User: How can a binder grip a polar surface of loops and strands, where clustered aspartates sit among amides and basic side chains with little hydrophobic area to bury? That is the problem at this site on a heavy-metal-associated domain-containing protein from Bacteroidota.

The target is: MRSVKKSATMAIAIVTFLAFTAFTNYKTETVKIQTSAVCGSCESTLKTALSKVDGIKSVSLNVDNAVLTVKYDSKQADTDKIRKAISLAGYDADDVKADPTAYENLHSCCKKDAVH

The starting nanobody is: QVQLQESGGGLVQAGGSLTLSCAVSGLTSSRYYAGWFRQAPGKEREFVAAINWATGRTYYTDSVKGRFTISRDNAKNTVFLQMNSLKPEDTAVYYCAAGRYRGAVPLDDPSKYDYWGQGTQVTVSS

The predicted pose of the binder on its target:
């Protein structure tokens, strides 16, 4: 009688946990982030930097307006982590400033004052 | 040439609501913020709200959070400021402004905005 109660309690907890995980789909979220990127080679740099962040699904740069569109698994990443990764790659991301060392290491055509 | 024209100002009682509009013409850059500033008599022009045109990300000064909403209509090139729960302290000339995104710079600094409207008066009576 007591072992059956313990087994039923553990089974209920396991079923509840599995039902919770079965009903919580991984959700691909999309965020658009205004960046200081100025050219097509900036996209390659940003793709490489964001590939190191778990949960990133796709990265696309619109060169005309420097907006980075990032699709990500919201269980693994969030917009703060994404903005920080852009900063560490040497680009401003919305109101997050670029890491100064990474910025200085960019090719001159990728810096904010570059002439096109 | 870039032009900004505000409309929707007027007299309203405390606790009331008002919607300001700003028509934007001639701006060819897709990399811009649009925003609202206000100036009360004898005071410096102060930041109210801004919106990134391309991303829709919004920014507010603390004193208007929860009461004011900035929005945009991409098709009409128009920026709106919905002002609710108005207080006499909101009385000011309201200016629409636009500036190019140049990286992470202070949005509350008027020197970061290249284009300005003529202003519209908002008066909140007690």
């Amino acid at each position: 009688m007591r072992s059956v109660k313990k087994s039923a309690t553990m089974a209920i907890a396991i079923v509840t946990f599995l039902a919770f995980t079965a009903f919580t789909n991984y959700k691909t979220e999309t965020v658009k982030i205004q960046t200081s990127a100025v050219c097509g080679s900036c996209e390659s740099t940003l793709k490489t930097a964001l590939s190191k962040v778990d949960g990133i699904k796709s990265v696309s740069l619109n060169v005309d307006n420097a907006v980075l569109t990032v699709k990500y698994d919201s269980k693994q990443a969030d917009t703060d982590k994404i903005r920080k990764a852009i900063s560490l790659a040497g680009y401003d991301a919305d109101d997050v400033k670029a890491d100064p060392t990474a910025y200085e290491n960019l090719h001159s055509c990728c810096k904010k004052d570059a002439v096109h | 040439q870039v032009q900004l024209q505000e409309s929707g100002g007027g007299l309203v009682q405390a606790g009331g609501s008002l919607t300001l509009s700003c028509a934007v013409s001639g701006l060819t850059s897709s990399r811009y913020y649009a925003g609202w500033f206000r100036q009360a008599p004898g005071k410096e022009r102060e930041f109210v709200a801004a919106i990134n045109w391309a991303t829709g990300r919004t920014y507010y000064t603390d004193s208007v959070k929860g009461r004011f909403t900035i929005s945009r209509d991409n098709a009409k090139n128009t920026v709106f400021l919905q002002m609710n729960s108005l207080k006499p302290e909101d009385t000011a000339v309201y200016y629409c402004a636009a500036g190019r995104y140049r990286g992470a710079v202070p949005l509350d600094d008027p020197s970061k905005y290249d284009y300005w409207g003529q202003g519209t008066q908002v008066t909140v009576s007690s």

Reply: Every structure and every verdict on binding here is computed, not measured. Numbering is sequential along each chain, not by an antibody scheme.

In the binder's CDR1, R31 rests against target N65. In CDR2, N52 hydrogen-bonds to target Q34, T55 lies on a target strand, and R57 forms a salt bridge with target D95. In CDR3, Y101 and A104 meet the target's aspartate-rich loop. Each round modifies the parent, meaning the best design so far.

User: What happens with A54P and R57I in CDR2, plus Y101T and A104Y in CDR3?

Reply: The set is strongly disfavored by the calculation, and no reliable pose emerges. Isoleucine cannot keep R57's salt bridge to target D95, and threonine lacks the ring that Y101 lays against target Q34 and T35. Proline also constrains CDR2, and tyrosine adds bulk at 104, so no single substitution can be blamed.

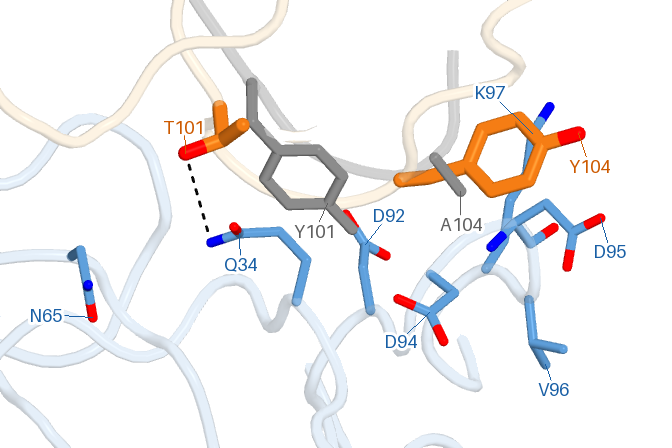
A104Y and Y101T near target Q34, D92, D94 and D95, with old side chains in gray, new ones in orange and target residues in blue. These views use one predicted model apiece and draw its polar contacts as dashes; some don't hold up in repeat predictions, and the text doesn't count them.

User: How about R31V, N52T, Y101W and A104D, spread over all three loops?

Reply: These are expected to reduce affinity greatly. The binding geometry becomes uncertain, but the parent suggests possible causes: D104 would bring negative charge toward target D92 and D95, and W101 may not reproduce tyrosine's hydrogen bond to the target's D94 backbone. The four effects cannot be separated.

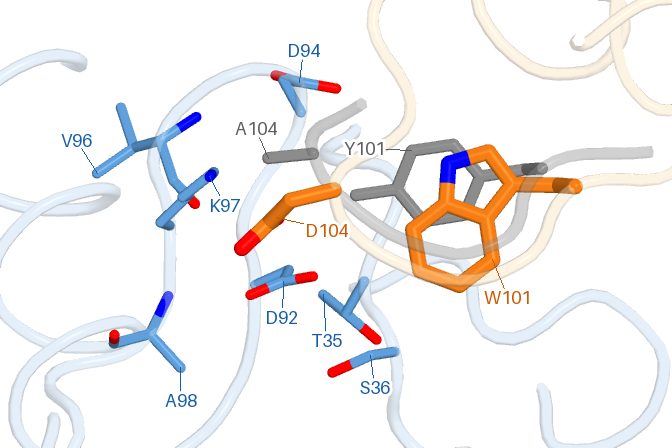
A104D and Y101W overlaid on the parent's pose, near target T35, D92, D94 and K97.

User: What does R57E alone do in CDR2?

Reply: Predicted binding is essentially unchanged, and the parent stays. Arginine pairs with target D95 but sits near the positive R83; glutamate pairs with target R83 but sits near the negative D94. Each charge gets one attraction and one repulsion, which plausibly explains the tie.

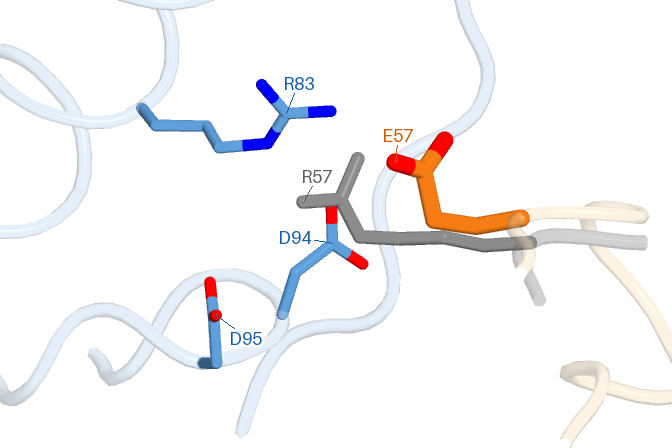
R57E with target R83, D94 and D95.

User: And Y101N in CDR3?

Reply: It is predicted to impair binding severely, leaving no dependable pose. Tyrosine lies against target Q34 and T35 while hydrogen-bonding to the D94 backbone. Asparagine can form hydrogen bonds too, but is probably too short to do both jobs.

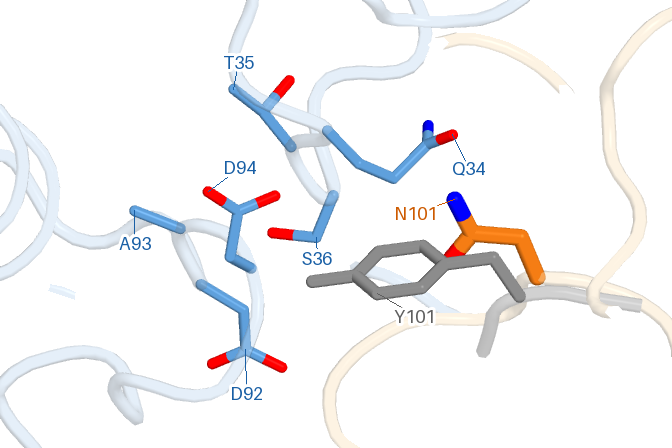
Y101N overlaid on the parent's pose, near target Q34, T35 and D94.

User: How does S30W in CDR1 fare?

Reply: The calculation disfavors it. Serine only grazes target N65, and the variant cannot be placed with confidence. A large indole may fit poorly at this polar edge.

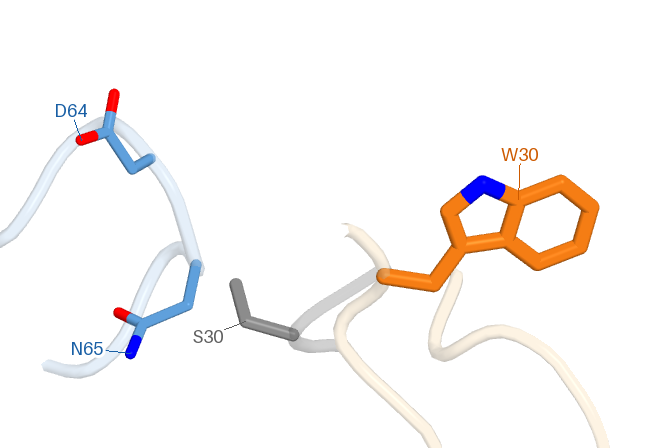
S30W overlaid on the parent's pose, beside target D64 and N65.

User: What about N52Y, A54Y and T55Y in CDR2, together with Y101T?

Reply: Affinity is expected to fall sharply, and no clear pose remains. Three aromatic rings replace compact residues facing the target strands around Q34 and V67, which could crowd the interface. The Y101 ring disappears too, so the cause is ambiguous.

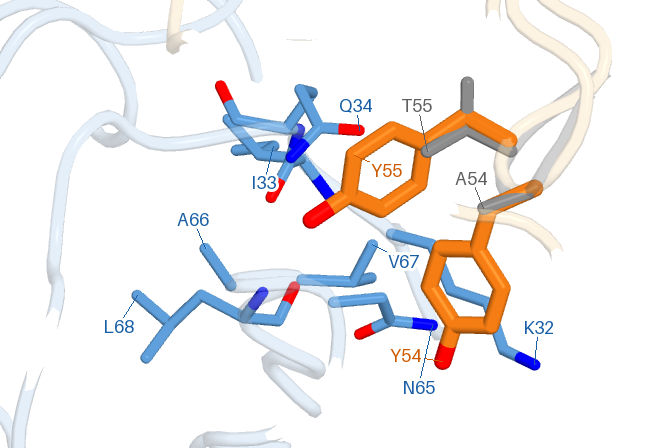
T55Y and A54Y overlaid on the parent's pose, near target K32, Q34, N65 and V67.

User: Suppose CDR2 takes N52R and T55I, while CDR3 takes G103N and A104L?

Reply: That combination is heavily disfavored by the calculation, with no trustworthy geometry. In the parent, N52 and T55 meet target Q34, while G103 and A104 lie by target D92. All four residues grow, so crowding is plausible, though none is tested alone here.

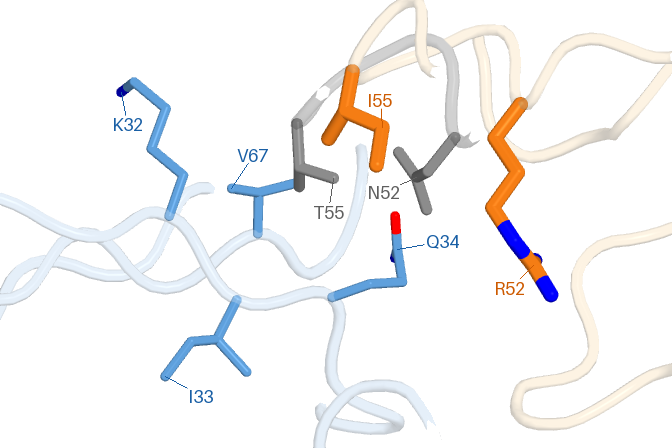
T55I and N52R with target K32, I33, Q34 and V67.

User: What does Y101T do by itself?

Reply: On its own it is predicted to impair binding greatly, and the pose is unresolved. Threonine keeps a hydroxyl but presumably cannot span from target Q34 and T35 to the D94 backbone. This substitution could suffice to explain the two earlier rounds containing it, although that does not clear its companions.

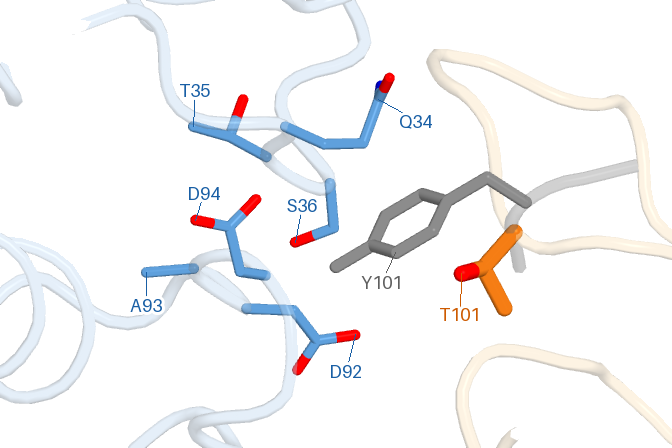
Y101T with target Q34, T35 and D94.

User: And R31T, T55N, Y101W and G103F, across the three loops?

Reply: The calculation strongly disfavors them and settles on no pose. The parent's contacts from R31 to target N65, T55 to target V67 and Y101 to target D94 are all at risk, while phenylalanine adds bulk near target D92. Their individual costs are unknown.

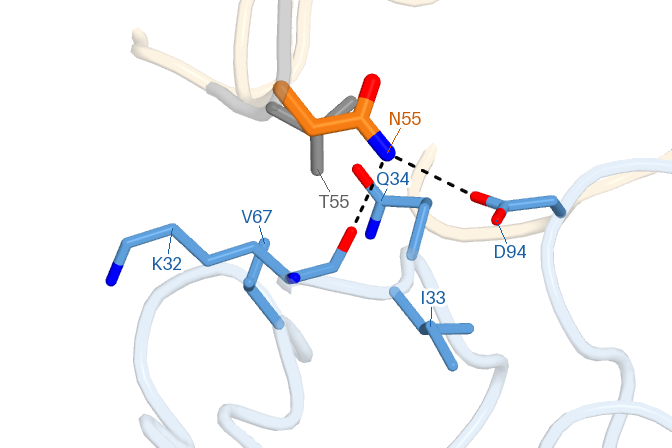
T55N with target K32, I33, Q34, V67 and D94.

User: What comes of Y59R in CDR2?

Reply: A large reduction in affinity is expected. Tyrosine only brushes target D94 and D95, and although arginine looks complementary to them, no convincing pose results. Such light contacts do not explain the loss; the ring may support the binder's own structure.

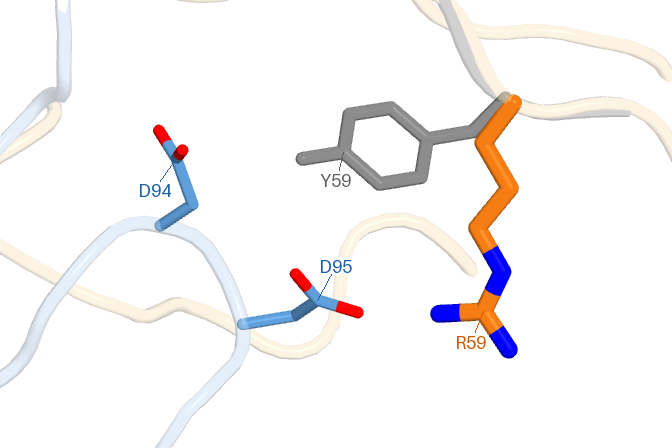
Y59R overlaid on the parent's pose, beside target D94 and D95.

User: How about A54F in the same loop?

Reply: This is predicted to impair binding badly. Alanine sits just within reach of target Q34, N65 and V67, and with phenylalanine the placement becomes uncertain. Light contact need not mean there is room for a ring.

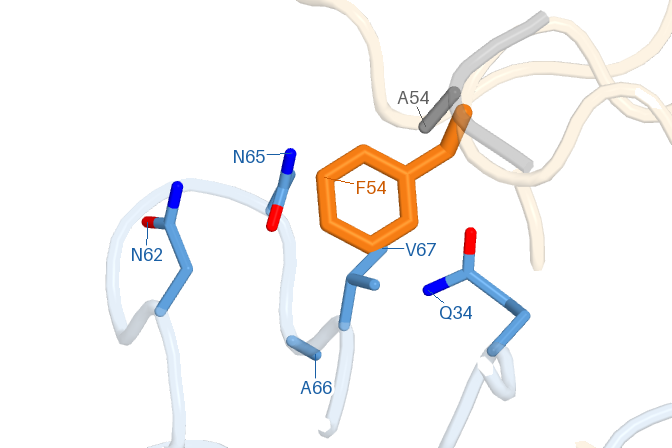
A54F overlaid on the parent's pose, near target Q34, N65 and V67.

User: What about Y33W in CDR1 with R100P, P106D and L107K in CDR3?

Reply: This set is predicted to improve binding, and all four substitutions pass into the new parent. None of these positions touches the target consistently before or after, and binder A104 actually loses its backbone hydrogen bond to target D92 and its contact with K97. The contacts therefore do not explain the gain. Adding one proline and removing another might reshape CDR3, but no substitution can be credited individually.

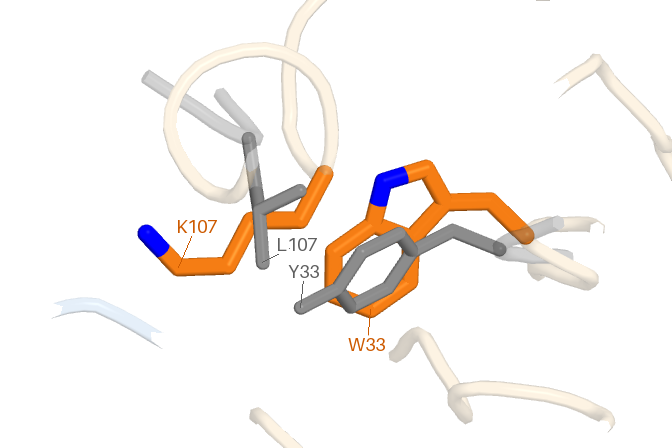
L107K and Y33W, with no target residue close enough to be drawn.

User: On that parent, what does A104N do in CDR3?

Reply: It is expected to reduce affinity, so alanine stays. Alanine rests on target D95, whereas asparagine touches both D94 and D95. The added contact may not repay the cost of stripping water from an amide that gains no hydrogen bond to the target.

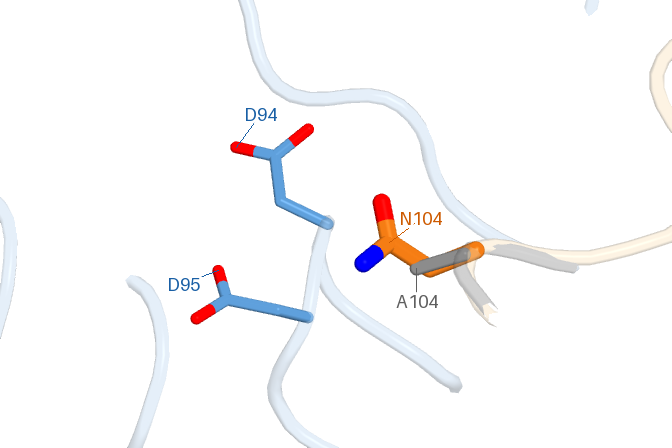
A104N with target D94 and D95.

User: And N52T alone in CDR2?

Reply: It is favored by the calculation and joins the parent. The hydrogen bond to target Q34 gives way to packing against that residue. Elsewhere, binder R31 gains a hydrogen bond to the target's A37 backbone and a contact with A66, while binder W33 settles against target D94. The compact, branched threonine may let neighboring loops seat better. It also appeared in the second round, which shows how a disfavored group can conceal a substitution that helps in another setting.

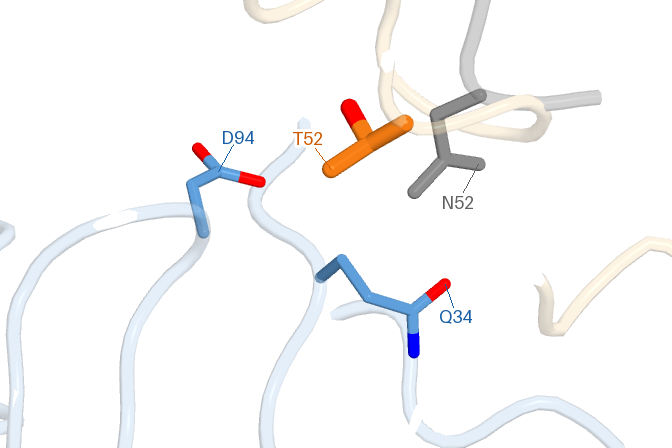
N52T with target Q34 and D94.

User: What happens with T55R nearby?

Reply: Binding is predicted to be severely impaired, without a reliable pose. In this parent, threonine nestles against target K32, I33, Q34 and V67 and hydrogen-bonds to D94. Arginine is probably too long for that niche, and would bring positive charge near target K32 and R83.

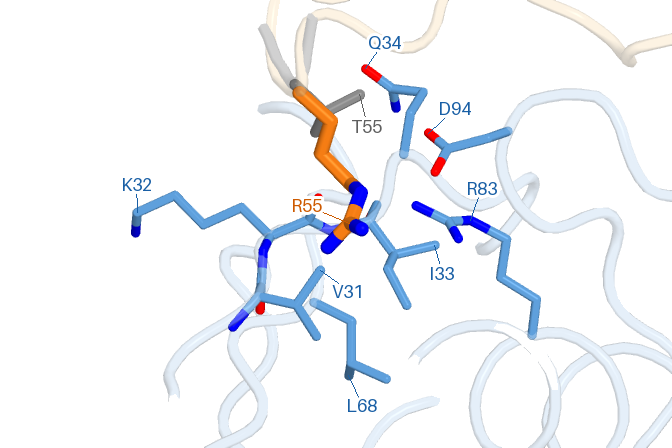
T55R overlaid on the parent's pose, near target K32, Q34, R83 and D94.

User: How does K107Y in CDR3 turn out?

Reply: It is strongly disfavored by the calculation. Both side chains lie against target D95, and binder Y59 even gains packing and a hydrogen bond there. However, binder R31 loses its contact with target A66, T52 its packing on target Q34, and T55 its hydrogen bond to target D94. The ring may shift the whole binder, and removing a positive charge near the aspartates could add to the cost.

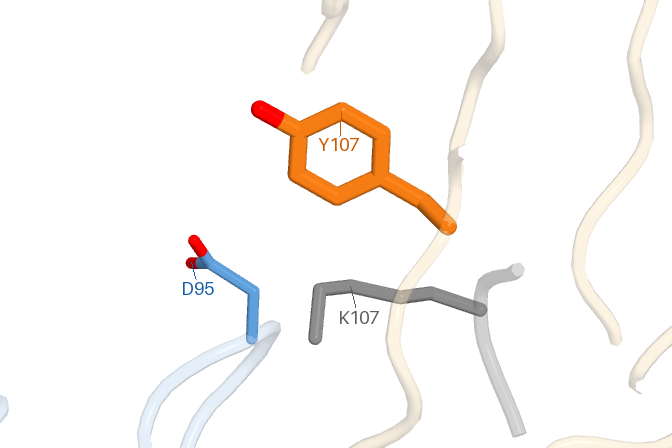
K107Y with target D95.

User: What about G103L in the same loop?

Reply: It is expected to reduce affinity steeply, so the parent stands. Glycine only skims target D92, and the leucine variant has no well-defined pose. The loop may need glycine's backbone freedom, or simply lack room for a side chain.

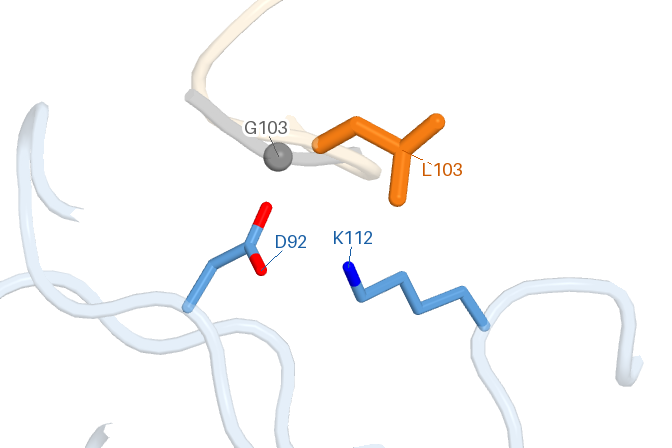
G103L with target D92 and K112.

User: Which design comes out best overall?

Reply: The one carrying Y33W, N52T, R100P, P106D and L107K. It is predicted to bind far better than the start, with a confidently modelled interface in which binder A104 again meets target D92 and K97.

Its sequence is: QVQLQESGGGLVQAGGSLTLSCAVSGLTSSRYWAGWFRQAPGKEREFVAAITWATGRTYYTDSVKGRFTISRDNAKNTVFLQMNSLKPEDTAVYYCAAGPYRGAVDKDDPSKYDYWGQGTQVTVSS

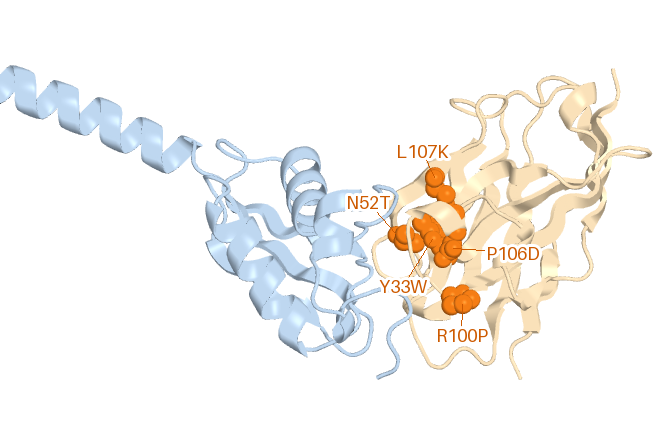
The whole final complex, with the target in pale blue, the binder in pale orange and side chains that differ from the start as orange spheres.

User: So what does this target want from a binder?

Reply: The predictions favor a close fit around target Q34, D94 and D95. Binder Y101 bridges Q34 and the D94 backbone, and neither short polar replacement is tolerated. Compact threonines suit binder positions 52 and 55 against the target strands, while small G103 and A104 suit the acidic loop. Binder S30 and R31 hold the edge near target N65, and W33 and K107 rest on the aspartates, although their introduction is only assessed together with P100 and D106. Position 57 accepts either charge, probably because it faces both.

The calculations argue against added bulk at binder positions 30, 54, 55, 103 and 104, against tyrosine at 107, and against trading Y59 for arginine merely because aspartates are close. They favor side chains that preserve the fit of all three loops over those that add a local contact at its expense.